Designing a minibinder against a DUF2249 domain-containing protein

How does a small protein cover a surface where nonpolar side chains lie among charged groups and exposed backbone? Burying hydrocarbon is generally favorable, but a polar group stripped of water needs a new partner. That is the problem posed by this site on a DUF2249 domain-containing protein from Hyphomicrobiales.

Target sequence: MTTQPLEPLDVRTIPPVVRHATIFGIMERLSPGDAFRIVNDHDPAPLRRQIEARYPGAYSWDYIVQGPEIWQVEIGRNEAGDDGHAADCGGHDEGHSCTCGH

Starting minibinder, 86 residues: SPQYIGGAIVLPFAPIRSRTGKEEIKAALVIIPAKSEREAYRKLRRLIRWLRRRGYYKVVVVFIIHDPRNRIYYVYLYFYRPRPPQ

In silico complex, binder last:
């Protein structure tokens, strides 16, 4: 059995006006355990921060290629109950509080 | 490269890695030049029919966003077909 590599979504081919909607639309429809890849000409670290802020612990982020000219990242939907971090929102991030209660 | 199907421009498909492996799942951004919503939906229906002919039994519209300045509708699709048995 041969595993085929995932074909990445080139973020630069997405019109800026729908870029966020496209990426988040894919993410929000992933089933637990599913993933997709993106490619960009810069480190997409701001996107990573937005994902963690909006969905703490729910998504994985794995650099496949780390620049300098090409950056490829795999974004996956974590399995429910995997690792435990999503359940408590409980990073002890002094500067960025994550509270599951209001 | 982009594909042109029934007046719609389909950007290269983004495959989704499925944990179960039972289905082929793809996502695509579709750019539909259209002067009206009616024209946009007609072109979208034509694209969905084309996808069905390729075995995609389920098509989900994730969003439709209108850019009136450029007379374009952006449509994001998920589409599914059975993966052949191993």
């Amino acid at each position: 059995m041969t595993t085929q590599p995932l074909e990445p979504l080139d973020v630069r081919t997405i019109p800026p006006v729908v870029r966020h909607a496209t990426i988040f639309g894919i993410m929000e429809r992933l089933s637990p355990g599913d993933a997709f890849r993106i490619v960009n000409d810069h480190d997409p670290a701001p996107l990573r921060r937005q994902i963690e802020a909006r969905y703490p612990g729910a998504y994985s982020w794995d650099y496949i290629v780390q620049g300098p000219e090409i950056w490829q990242v795999e974004i996956g939907r974590n399995e429910a109950g995997d690792d435990g971090h999503a359940a408590d929102c409980g990073g002890h991030d002094e500067g960025h509080s994550c509270t599951c209660g209001h | 490269s982009p594909q042109y199907i029934g007046g719609a421009i389909v950007l290269p498909f983004a495959p989704i890695r499925s944990r179960t492996g039972k289905e082929e799942i793809k996502a695509a951004l579709v750019i539909i030049p259209a002067k009206s919503e009616r024209e946009a939906y007609r072109k979208l229906r034509r694209l969905i029919r084309w996808l069905r002919r390729r075995g995609y039994y389920k098509v989900v519209v994730v969003f439709i966003i209108h850019d009136p300045r450029n007379r374009i509708y952006y449509v994001y699709l998920y589409f599914y077909r059975p993966r052949p048995p191993q």

All structures and binding effects described here are computed predictions, not laboratory measurements. Each design is built on the running best and compared with it, beginning with the starting binder, which has no reliably predicted position on the target.

1. What does p.Val60Lys, a positive charge in the binder's fourth strand, do? Result: The ranking is about the same, and the start remains the running best. Neither version is placed on the target with confidence, so there are no contacts to interpret.

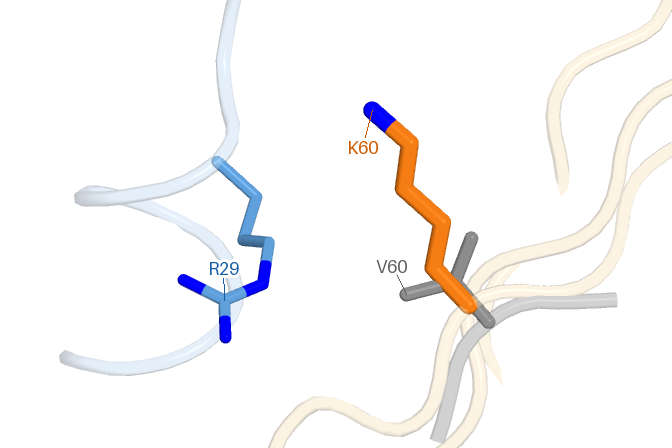
The binder's p.Val60Lys near target Arg29, with the old side chain gray, the new one orange and the target blue. These views use one predicted model apiece and draw its polar contacts as dashes; a bond that most other predictions lack is treated as absent in the text.

2. What follows from p.Leu29Ser in the binder's third strand? Result: The design ranks lower, and leucine stays. Serine offers less nonpolar surface, but with the binding arrangement still uncertain, contacts cannot explain the decline.

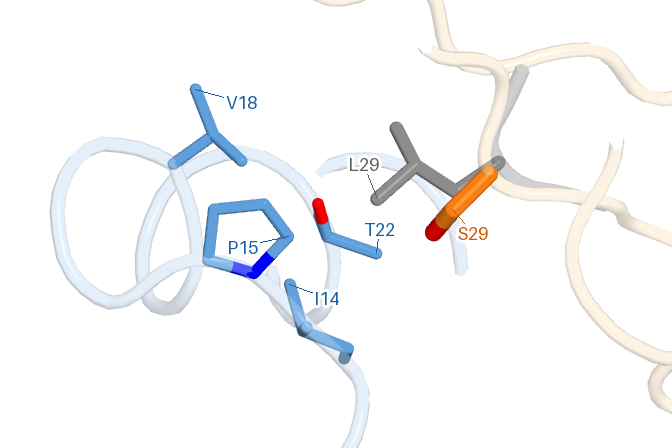
The binder's p.Leu29Ser with target Ile14, Pro15, Val18 and Thr22.

3. Does removing a hydroxyl from the binder's fifth strand, through p.Tyr78Phe, matter? Result: The predicted effect is positive, and this becomes the running best. The binder now has a credible placement, with its Phe78 against target Ile26 and Arg29. A wholly nonpolar ring plausibly suits isoleucine and the hydrocarbon stem of arginine better than one whose hydroxyl needs a partner.

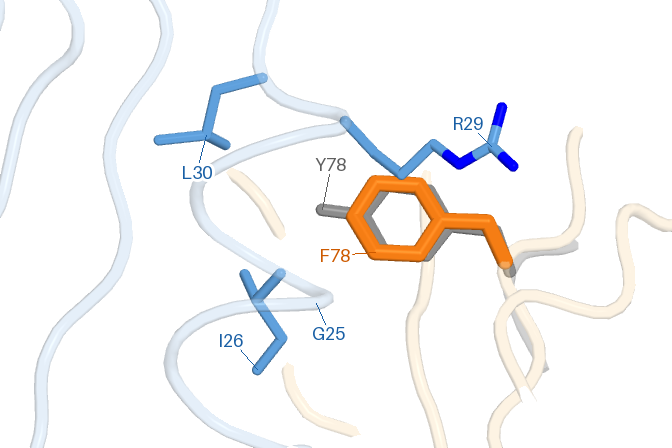
The binder's p.Tyr78Phe among target Gly25, Ile26, Arg29 and Leu30.

4. What happens when p.Phe13Pro/p.Tyr76Ala removes aromatic rings from a binder loop and the fifth strand? Result: The design ranks far higher, and both substitutions are carried forward. Binder position 13 has no stable target contact before or after. Binder Tyr76 lies against target Thr22 and Ile26, contacts that alanine gives up. Elsewhere, binder Ala27 and Ile31 now reach target Ile26 and Pro15, respectively, while binder Arg19 loses a hydrogen bond to the backbone of target Pro32. Removing bulk may let the sheet settle closer, and proline may stiffen the loop, but neither substitution can be credited alone.

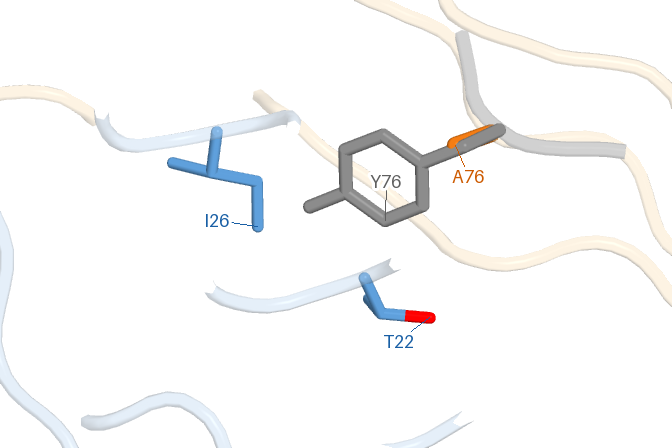
The binder's p.Tyr76Ala beside target Thr22 and Ile26.

5. How does the binder's third strand respond to p.Ile31Pro? Result: The modelled interface deteriorates sharply, so isoleucine is retained. Binder position 31 loses its contact with target Pro15, and binder Val60 parts from target Arg29. Proline lacks the backbone hydrogen used in strand pairing, so a distorted sheet is a likely cause.

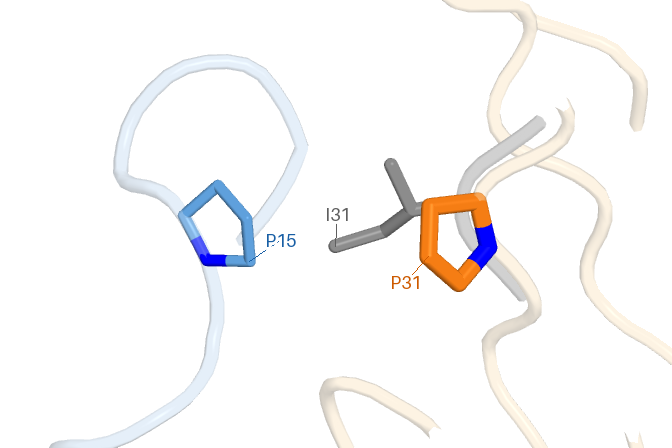
The binder's p.Ile31Pro near target Pro15.

6. What comes of p.Ala14Gln/p.Val62Asn, which puts amides in a binder loop and the fourth strand? Result: The predicted effect is strongly negative, and the pair is dropped. Binder Gln14 keeps alanine's contact with target Leu9, reaches Phe36 and hydrogen-bonds to the backbone of Glu7 and Leu9. Binder Asn62 stays against target Gly25 and Arg29, adding a hydrogen bond to the Gly25 backbone, while binder Ile31 leaves target Pro15. The new bonds may not repay the cost of taking amides out of water, though each substitution's share is unknown.

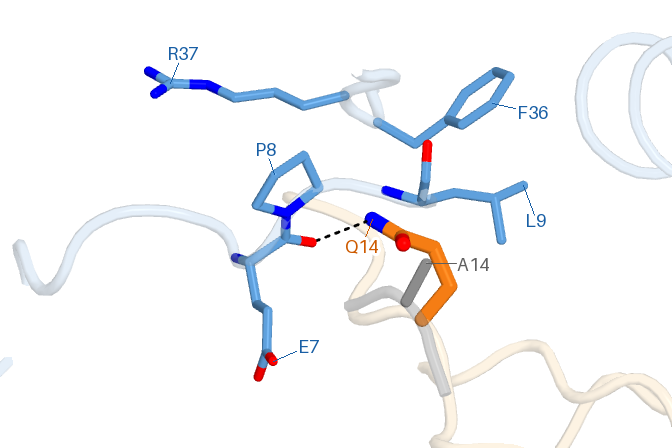
The binder's p.Ala14Gln with target Glu7, Leu9 and Phe36.

7. What if p.Phe78Val trades a ring for a short branched side chain in the binder's fifth strand? Result: The predicted effect is about neutral, and phenylalanine stays. Valine still meets target Arg29 but no longer Ile26, which binder Ile16 now touches. Binder Ile31 and Val62 lose their respective contacts with target Pro15 and Arg29, and binder Lys58 approaches that like-charged arginine. The interface apparently rearranges to accommodate a smaller nonpolar residue.

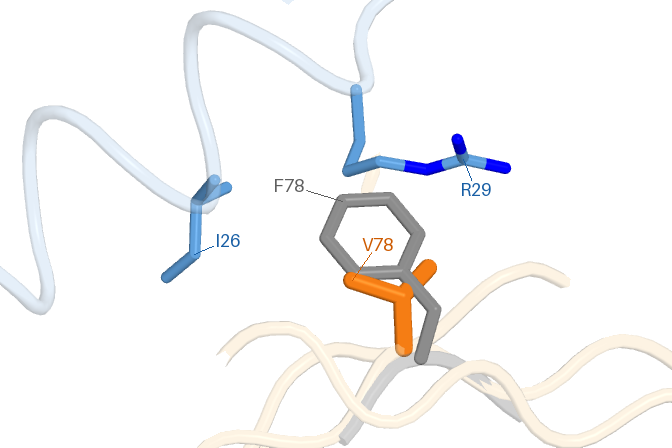
The binder's p.Phe78Val beside target Ile26 and Arg29.

8. How does added bulk in the binder's loop, from p.Ala14Phe, fare? Result: It ranks about level with the running best and is not kept. The ring retains contact with target Leu9 and extends to Ile26 and Phe36. However, binder Ile16, Ala27 and Leu29 separate from target Asp34, Ile26 and Val18, respectively, so gains and losses may cancel.

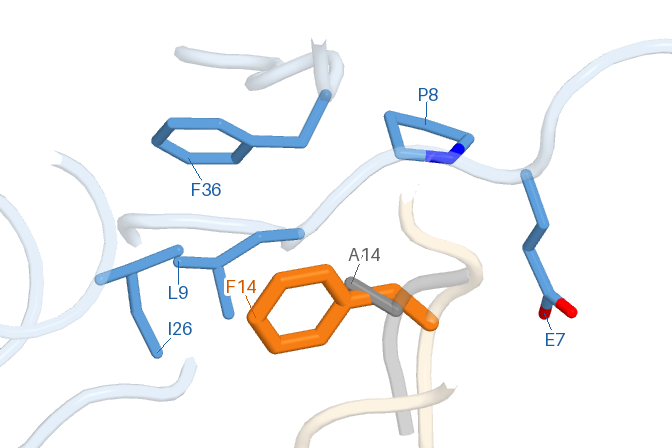
The binder's p.Ala14Phe among target Leu9, Ile26 and Phe36.

9. What does a negative charge in the binder's fourth strand, from p.Val60Asp, change? Result: The ranking hardly moves, and valine remains. A nonpolar contact with target Arg29 becomes a salt bridge to it. The attraction may only just offset the cost of partly dehydrating both charges.

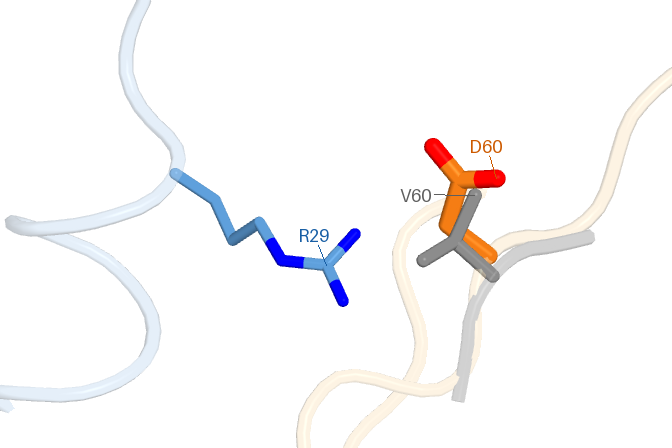
The binder's p.Val60Asp beside target Arg29.

10. Where does p.Val60Glu/p.Tyr74Asn, in the binder's fourth and fifth strands, rank? Result: It ranks lower and is set aside. Binder Glu60 forms a salt bridge with target Arg29. Binder Tyr74 covers target Pro15, Val17 and Val18, whereas asparagine reaches only Val18, although binder Leu29 picks up Pro15. Since a similar salt bridge is neutral in design 9, the lost aromatic cover is the likelier cause, but it is not isolated.

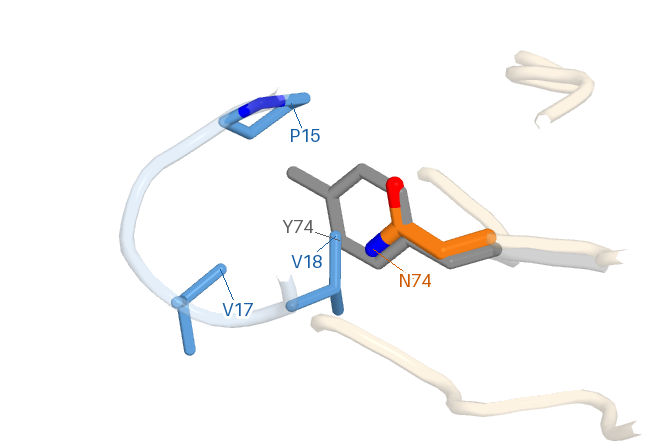
The binder's p.Tyr74Asn with target Pro15, Val17 and Val18.

11. Does the extra carbon of p.Val60Ile make a difference in the binder's fourth strand? Result: There is essentially no predicted effect, and the running best stands. Isoleucine only grazes target Arg29, against which valine rests, and binder Arg17 loses touch with target Leu6. Close packing at binder position 60 seems dispensable.

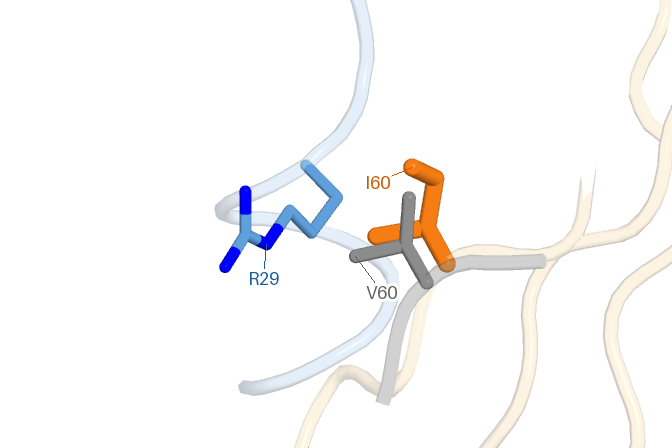
The binder's p.Val60Ile near target Arg29.

12. What happens when p.Arg17Phe exchanges a charge for a ring in the binder's loop? Result: The design ranks about the same, and arginine stays. The salt bridge to target Glu74 and the contact with Leu6 disappear, while the ring lies along target Ala35, Phe36 and Arg37. Binder Pro15, Ile16 and Ile31 also lose contacts. The backbone-to-backbone hydrogen bond with target Ala35 survives, and together with the new packing it may keep the loop seated.

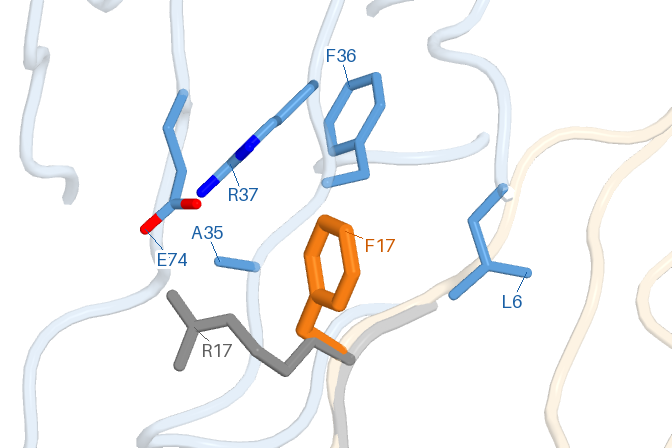
The binder's p.Arg17Phe with target Leu6, Ala35, Phe36, Arg37 and Glu74.

13. What is the effect of p.Phe63Ser/p.Gln86Trp, in the binder's fourth strand and at its C terminus? Result: The modelled interface deteriorates, and neither substitution is kept. Binder Phe63 rests on Ala21 and Thr22 of the target helix, while serine merely brushes Ala21. Nearby contacts shift, with binder Leu29 moving from target Val18 to Thr22. Binder position 86 loses only a marginal touch on target Met1, which suggests, without proving, that the missing phenylalanine matters more.

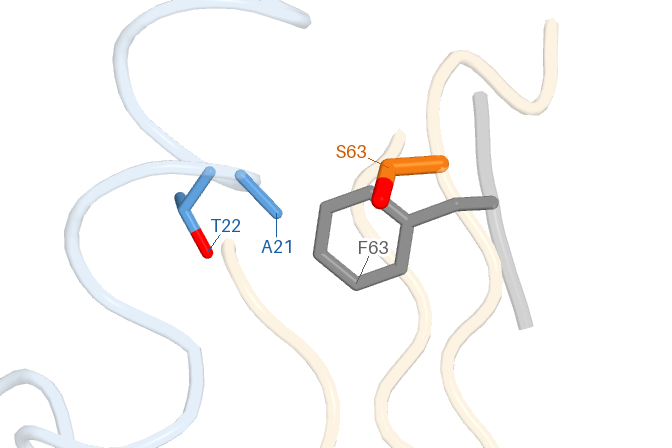
The binder's p.Phe63Ser beside target Ala21 and Thr22.

14. How does an acid in the binder's loop, from p.Ala14Glu, compare? Result: The design ranks far lower, so alanine remains. Glutamate keeps the contact with target Leu9, adds Pro8 and hydrogen-bonds to the Leu9 backbone, while binder Pro15 leaves target Leu6. Phenylalanine is tolerated here and the glutamine-containing design falls steeply, so buried polarity is a likelier problem than size.

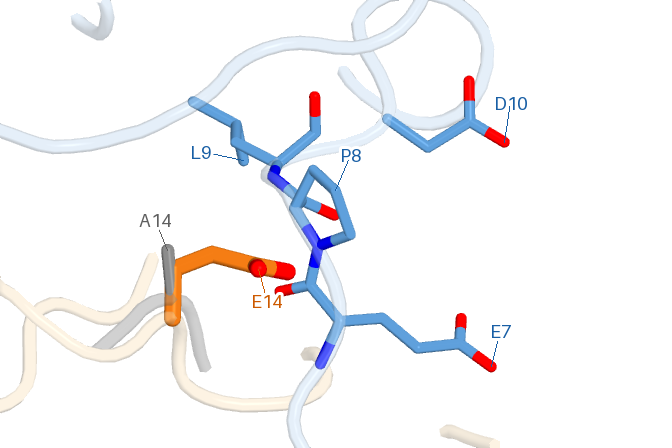
The binder's p.Ala14Glu with target Glu7, Pro8, Leu9 and Asp10.

15. What does p.Leu29Ile/p.Tyr74Phe do in the binder's third and fifth strands? Result: The predicted effect is negative, leaving the running best unchanged. Binder Phe74 preserves tyrosine's contacts with target Pro15, Val17 and Val18, but binder position 29 switches from target Val18 to Thr22. Binder Ile16 and Ile31 also lose target Asp34 and Pro15, respectively. Isoleucine's branching may alter the fit, though the missing hydroxyl could contribute.

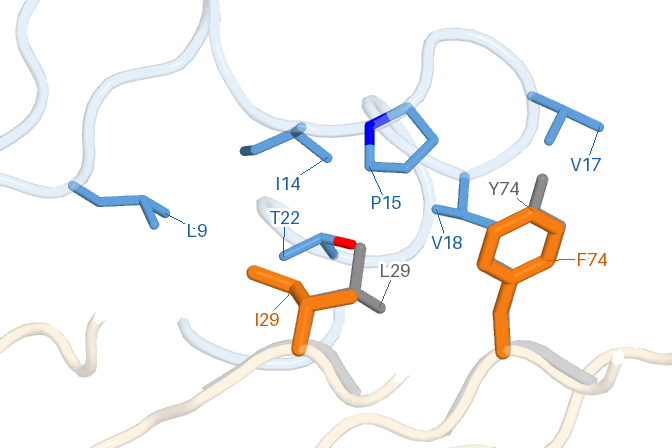
The binder's p.Leu29Ile/p.Tyr74Phe among target Pro15, Val17, Val18 and Thr22.

16. What follows from p.Phe63Val in the binder's fourth strand? Result: The design ranks lower, and phenylalanine is retained. Valine scarcely reaches target Ala21 and misses Thr22, while binder Leu29 and Ile31 lose target Val18 and Pro15, respectively. Because valine is nonpolar and suits strands, the ring's reach is probably what counts, in agreement with design 13.

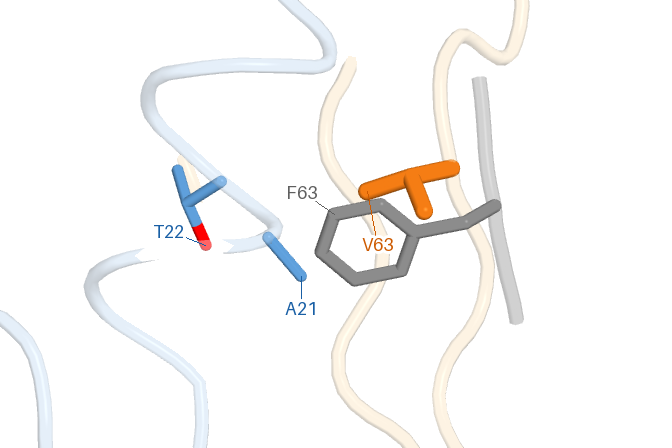
The binder's p.Phe63Val beside target Ala21 and Thr22.

The overall best is design 4, which carries p.Phe13Pro/p.Tyr76Ala/p.Tyr78Phe relative to the start. It ranks far higher than the starting binder, and its interface is confidently predicted.

Final sequence: SPQYIGGAIVLPPAPIRSRTGKEEIKAALVIIPAKSEREAYRKLRRLIRWLRRRGYYKVVVVFIIHDPRNRIYYVALFFYRPRPPQ

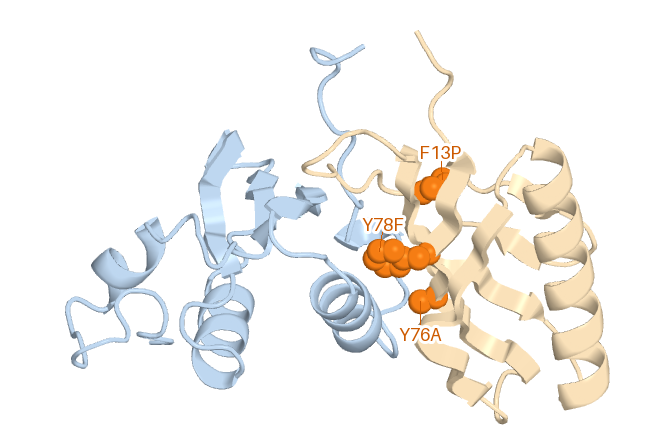
The whole final complex, with the target pale blue, the binder pale orange and the side chains that differ from the start as orange spheres.

What, then, does this target want? The predictions favor a largely nonpolar sheet laid over its helix and the preceding loop. Binder Phe63 covers target Ala21 and Thr22, binder Ala27, Val62 and Phe78 meet the patch of target Gly25, Ile26 and Arg29, and binder Leu29, Ile31, Ile65 and Tyr74 gather around target Pro15 to Val18. On the binder, the preference is for a large ring at 63, a nonpolar side chain at 78, leucine at 29 and probably an aromatic at 74, with Pro13 and Ala76 favored as a pair.

The binder's loop from Ala14 to Arg19 supplies the rest, including a backbone hydrogen bond to target Ala35 and salt bridges to target Glu74 and Glu79. Binder position 14 does best when nonpolar, whether small or large, while 17 accepts arginine or phenylalanine and, back in the sheet, 60 accepts valine, isoleucine or aspartate. The predictions argue against proline at binder position 31, a smaller residue at 63, and an acid or probably an amide at 14, even when it brings new hydrogen bonds.